Mutating a minibinder against a death-on-curing family toxin

The target was a death-on-curing family toxin from a type II toxin-antitoxin system of Verrucomicrobiota. Its site was mostly helical, mixing nonpolar patches with charged side chains.

Target sequence: MKPTPDDCVHLTIEIVLEIHSEALKNFGGSPAIRDEGLLASAVFAPQSTFGGKSPFTDIIEVAAAYLFYLCGNHPFVDGNKRTAMAAAIVFLRLNGIETKPDSANWEKLVLDVAAGRIDRATTTARLRKLVRIG

Starting 67-residue minibinder: MSELSYRERAVEAWREFLRSLNTEPLQAQAKEAVKHFTPEEHERYKDFNPDELAIALWLSDIENPPQ

The predicted pose of the binder on its target:
């Protein structure tokens, strides 16, 4: 049984910082946070509720929100794209969703989000093609 | 359970994803990139095996896509 948006395991700021550190490993680049408020906003938006209930349909849409807002908010000096992709993948896998090992399509998705070429709904649709819903 | 266990599972989930990748096409890209390595890049990657190098360069390209 896969979790719903109301009972899934969410990322914390500390986990996202750990993912950021891991994603920068061996590449150089600044570990600095560019905007702590935009980081917090990107991490908490996927967890938001209206009337105590998530506005997201399923946890794939929640994962897409992590990817979309981390890319769009650009909270780090370096590594925003890698961190946003890794955050979505980690969220999915922690919640029992298998991610496809399709490096080319993960890359294309992340670059389209970061460039502002696709919105959150389209990001979600693309992400559904990169997971196995068992 | 513990916060350390949660953090460890998160990092491991990311590492498991990287290990799942089919690196054959990424190794082809890496072989081409190596021809143009600076001395800093040679030193940075000197102990990487071919799979590790292919993945590392793929992640670098995501952040700094080639023209």
């Amino acid at each position: 049984m896969k979790p719903t948006p109301d009972d899934c395991v969410h990322l914390t700021i500390e986990i996202v910082l750990e993912i950021h550190s891991e994603a920068l490993k061996n590449f150089g680049g600044s570990p600095a946070i560019r905007d702590e408020g935009l980081l917090a906003s990107a991490v908490f938006a996927p967890q938001s509720t209206f009337g105590g209930k998530s506005p997201f349909t399923d946890i794939i849409e929640v994962a897409a929100a992590y990817l979309f807002y981390l890319c769009g908010n650009h909270p780090f000096v370096d590594g925003n794209k890698r961190t946003a992709m890794a955050a979505a993948i980690v969220f999915l896998r922690l919640n029992g969703i298998e991610t496809k090992p399709d490096s080319a399509n993960w890359e294309k998705l992340v670059l389209d989000v970061a460039a502002g070429r696709i919105d959150r709904a389209t990001t979600t649709a693309r992400l559904r093609k990169l997971v196995r819903i068992g | 359970m513990s916060e350390l266990s949660y953090r460890e599972r998160a990092v491991e989930a990311w590492r498991e994803f990287l290990r799942s990748l089919n690196t054959e096409p990424l190794q082809a890209q890496a072989k081409e990139a190596v021809k143009h390595f600076t001395p800093e890049e040679h030193e940075r990657y000197k102990d990487f095996n071919p799979d590790e190098l292919a993945i590392a360069l793929w992640l670098s390209d995501i952040e700094n896509p080639p023209q």

The binder's first helix lay against target I15, E22, I89 and R93, and its fourth against target F27, G79 through R82, M85 and E107. All structures, and all gains, losses and unchanged results, were computed rather than measured. Each trial began from the baseline, the best design so far.

In trial 1, R to K at position 9, F to H at 17 and L to W at 59 were predicted to destabilize the complex greatly. Histidine kept most of phenylalanine's neighbors and hydrogen-bonded to target T99, while tryptophan additionally reached target A23 and M85. Polarity beside target I89 and W106, or crowding by tryptophan, may have outweighed those gains.

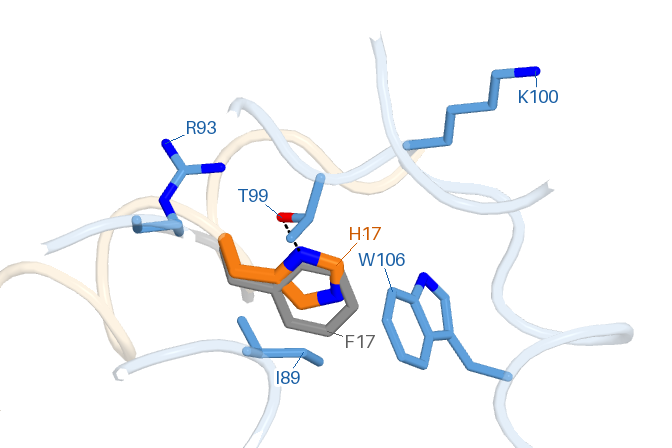
F to H at position 17 (old side chain gray, new orange) beside target I89, R93, T99 and W106 (blue). The close-ups each come from a single predicted structure, whose polar contacts are dashed; a bond that most other predictions lack is treated as absent in the text.

Trial 2 combined W to P at position 14, I to A at 62 and E to K at 63, with severe predicted destabilization. No reliable bound arrangement emerged. Proline probably disrupted the first helix, alanine offered less packing surface, and lysine would face target R82, glutamate's former salt-bridge partner, with a like charge.

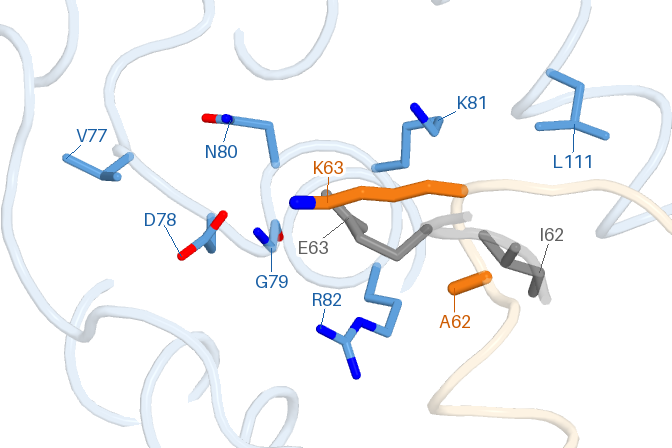
E to K at position 63 and I to A at 62, overlaid on the earlier pose near target K81 and R82.

Trial 3, R to K at position 15, N to F at 22 and L to F at 26, was predicted to destabilize the complex. Lysine lost arginine's salt bridge to target E22 but stayed near the target's positive K25. Neither phenylalanine found a new partner.

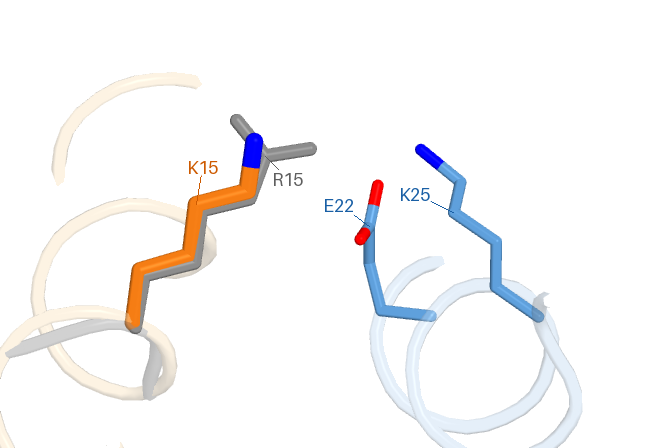
R to K at position 15, with target E22 and K25.

Trial 4 paired V to L at position 11 with D to Y at 61 and was predicted to stabilize the complex. Leucine kept valine's contact with target E18 but not E22. Tyrosine rested against target E107, where aspartate had made no lasting contact, plausibly adding useful surface. Both mutations entered the baseline.

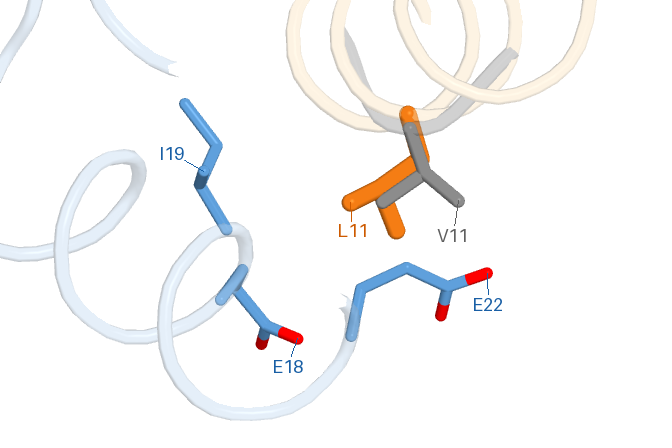
V to L at position 11, with target E18, I19 and E22.

In trial 5, R to T at position 9 and E to T at 63 destabilized the modelled complex. Binder T9 leaned on target L94. Binder T63 hydrogen-bonded to target R82 but lost the salt bridge and glutamate's bonds to the backbone of target G79 through R82, the likelier cost.

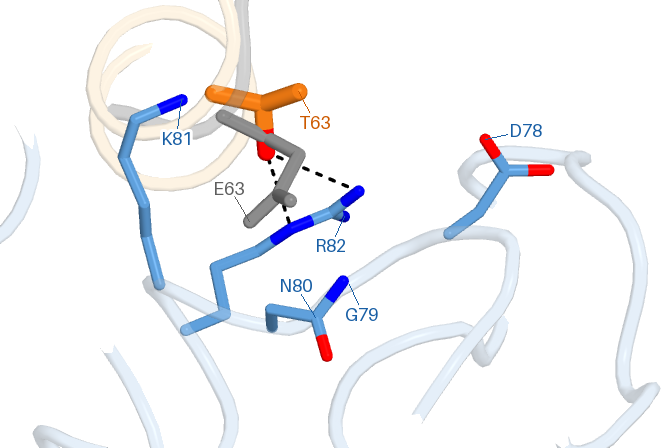
E to T at position 63, with target G79 through R82.

Trial 6 made L to N at position 11 and L to F at 21, and predicted stability fell sharply. Asparagine only grazed target E18, and binder R15 lost its salt bridge. Phenylalanine retained leucine's partners, target P101 and S103. Asparagine's poor helix propensity may have contributed.

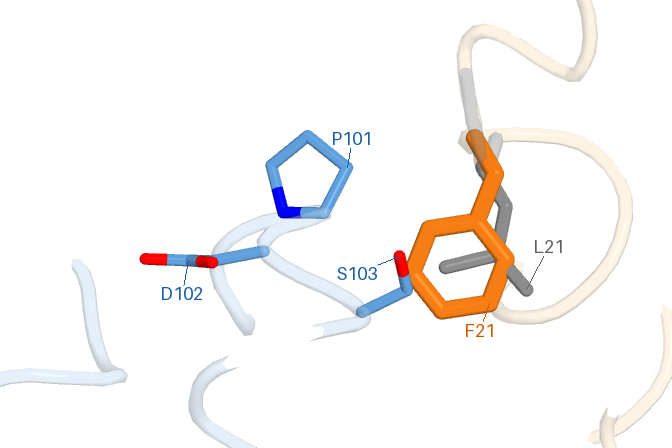
L to F at position 21, with target P101 and S103.

In trial 7, R to K at position 9, Y to E at 61 and E to D at 63 left predicted stability about unchanged. Aspartate preserved the salt bridge to target R82 and much of the backbone bonding. Binder E61 brought a like charge near target E107, so the tyrosine was apparently dispensable in this combination.

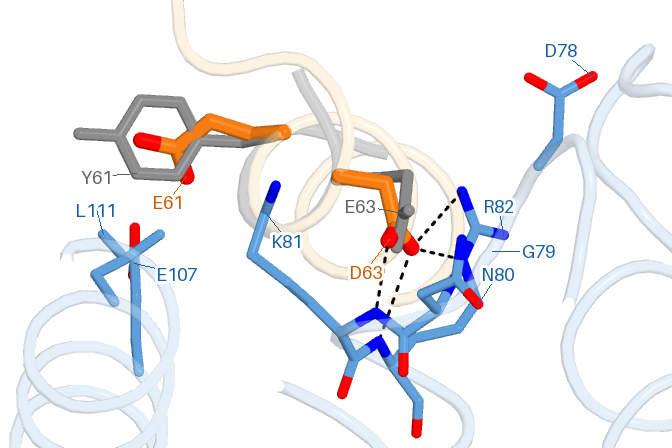
E to D at position 63 and Y to E at 61, with target R82 and E107.

Trial 8, R to K at position 15 with E to D at 63, was computed to be roughly neutral. Lysine touched target E22 without arginine's salt bridge, while aspartate again paired with target R82. Either acid seemed to suit position 63.

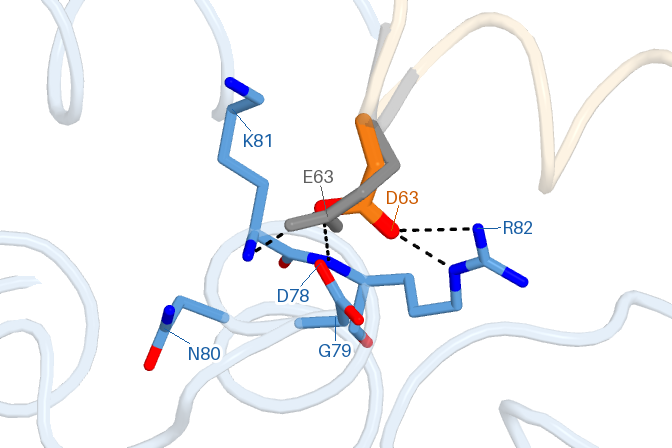
E to D at position 63, with target G79 through R82.

Trial 9 introduced L to V at position 11, F to L at 48 and E to M at 63, which were predicted to destabilize the complex. Valine regained target E22, but binder L48 scarcely reached target N26. Methionine lay against target L24, D78, G79 and R82, apparently a poor exchange for glutamate's polar bonds.

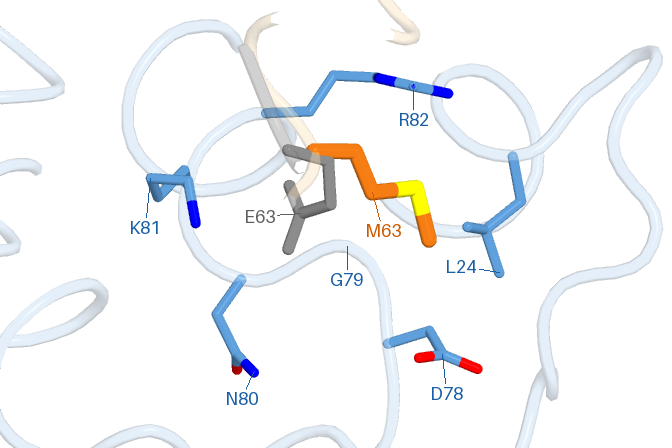
E to M at position 63, with target L24, D78, G79 and R82.

In trial 10, N to D at position 22, Q to R at 29, P to A at 65 and Q to L at 67 were predicted to stabilize the complex. Neither glutamine had held a steady contact. Now arginine, on the second helix, formed a salt bridge with target E107, and the terminal leucine covered target A114 and A115. Alanine settled against target L111, while aspartate remained peripheral. Charge pairing and nonpolar burial may both have helped, and all four mutations were kept.

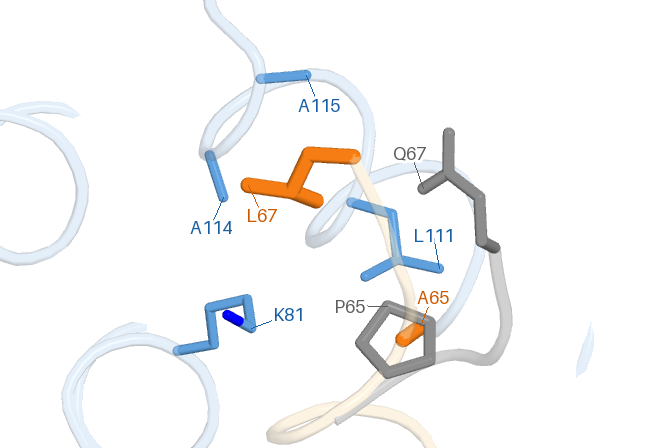
Q to L at position 67 and P to A at 65 near target L111, A114 and A115, with the old binder overlaid on the new pose.

Trial 11 brought R to H at position 29, F to S at 48, I to Y at 62 and E to W at 63, and greatly destabilized the predicted complex. Histidine lost the bridge to target E107, serine left target N26, and tyrosine gave up target M85. Tryptophan reached that methionine but could not supply glutamate's charge.

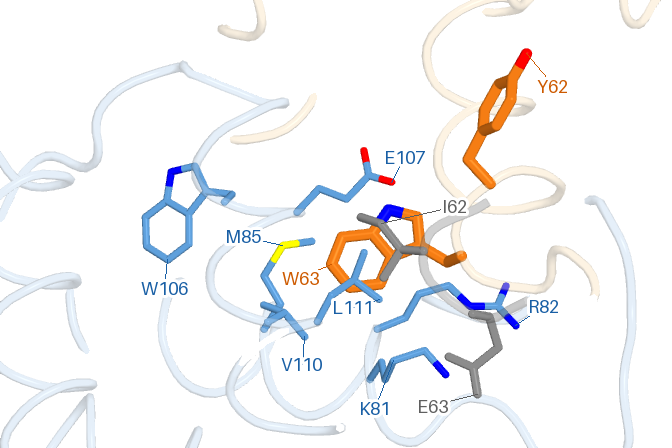
E to W at position 63 and I to Y at 62, with target R82, M85 and E107.

For trial 12, R to I at position 15, L to H at 26 and L to V at 67, the prediction was strong destabilization. Histidine added a hydrogen bond to target S103, and valine still met target A114 and A115. Isoleucine lost target E22 entirely, though trial 8 had tolerated losing that salt bridge, so the contacts only partly explained the drop.

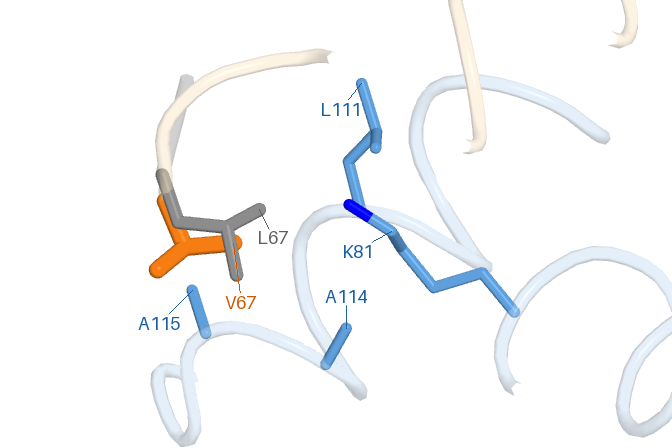
L to V at position 67, with target A114 and A115.

In trial 13, W to I at position 14 and D to L at 22 were predicted to destabilize the complex. Isoleucine traded target A86 and I89 for I19 and V90, and leucine found no steady partner. Binder A13 and R15 lost their polar links to the target, suggesting that the first helix sat differently without tryptophan.

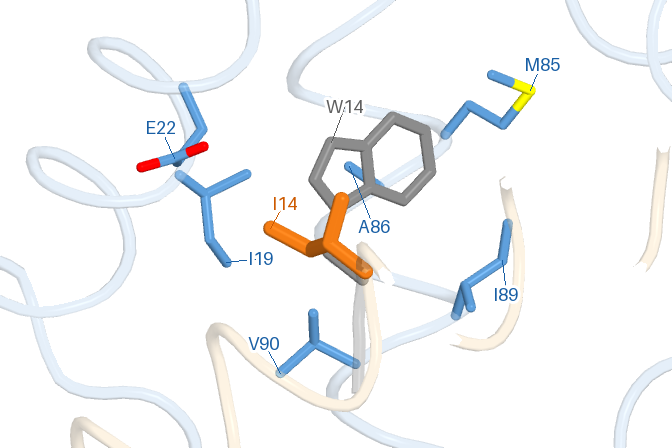
W to I at position 14, with target I19, A86, I89 and V90.

Trial 14 combined R to T at position 15, F to Q at 48 and E to I at 63, giving a large predicted destabilization. The salt bridges to target E22 and R82 disappeared, as did the ring's contact with target N26. Isoleucine stayed beside target G79 and R82, presumably leaving polar groups there unsatisfied.

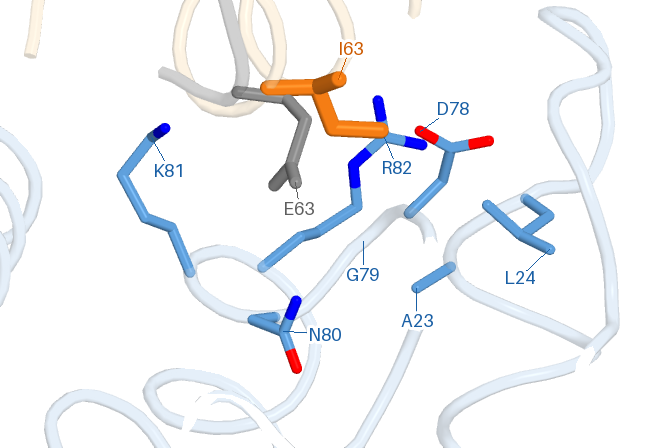
E to I at position 63, with target G79 through R82.

In trial 15, A to R at position 33, S to D at 60 and E to D at 63 were predicted to stabilize the complex. Arginine had no steady target partner, and binder D60 touched target F27 as serine had. Binder D63 kept the bridge to target R82, which gained a hydrogen bond to the backbone of binder L59. Earlier variants carrying D63 had been neutral, and the contacts did not clearly explain this gain. All three mutations joined the baseline.

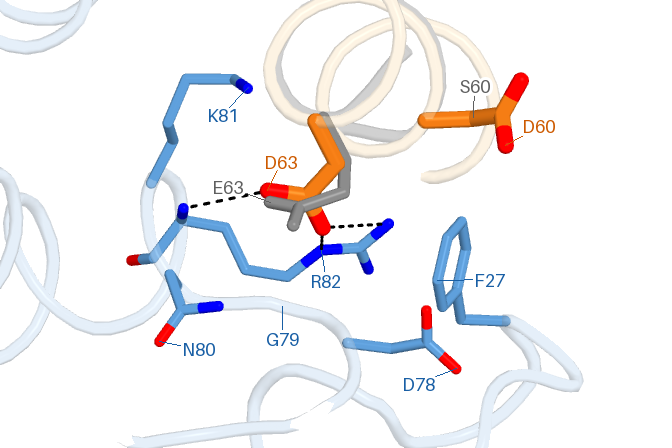
E to D at position 63 and S to D at 60, with target F27 and R82.

Trial 16, L to I at position 11, E to K at 16, I to F at 62 and D to E at 63, was predicted to destabilize the complex markedly. Lysine broke the salt bridge to target R93, and phenylalanine added bulk beside target R82, which lost its bond to binder L59. Either seemed a likelier cause than E63, which earlier baselines had carried.

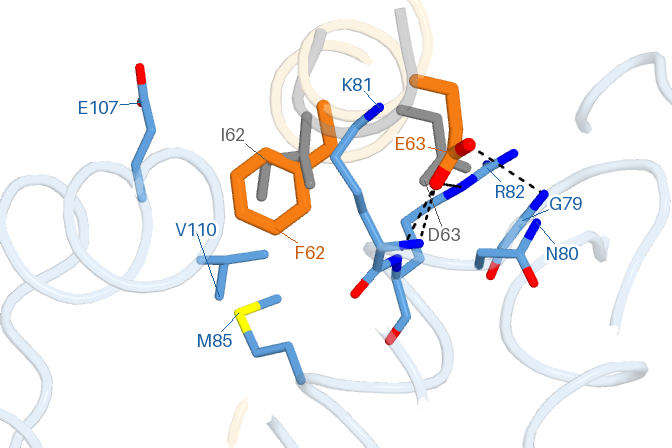
D to E at position 63 and I to F at 62, with target K81, R82 and M85.

The best design came from trial 15 and retained the mutations of trials 4 and 10. Its complex was confidently modelled and predicted to be far more stable than the starting one.

Final sequence: MSELSYRERALEAWREFLRSLDTEPLQARAKERVKHFTPEEHERYKDFNPDELAIALWLDYIDNAPL

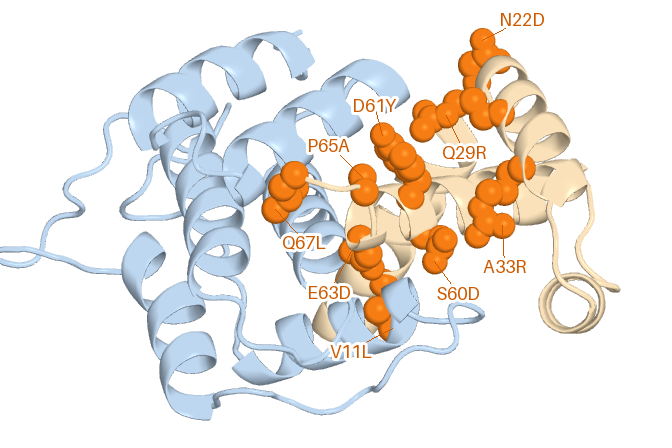
The final complex, with the target pale blue, the binder pale orange and side chains differing from the start as orange spheres.

Mutations always came in groups, so single-position preferences remained inferences. Most consistently, the predictions favored aspartate or glutamate at binder position 63, meeting target R82 and the nearby backbone. On the binder's first helix they favored aromatic W14 and F17 against nonpolar surface, leucine at 11, a positive residue at 15 facing target E22, and an acid at 16 facing target R93. Binder Y6 and W58 made broad contacts but were never varied.

The favored combinations also placed binder R29 and Y61 at target E107, a nonpolar tail over target L111, A114 and A115, and binder F48 at target N26. They included binder R33 and D60, whose roles stayed unclear. The predictions disfavored combinations with a non-acidic residue at 63, proline at 14, aromatic bulk at 59 or 62, or a reversed charge at 16.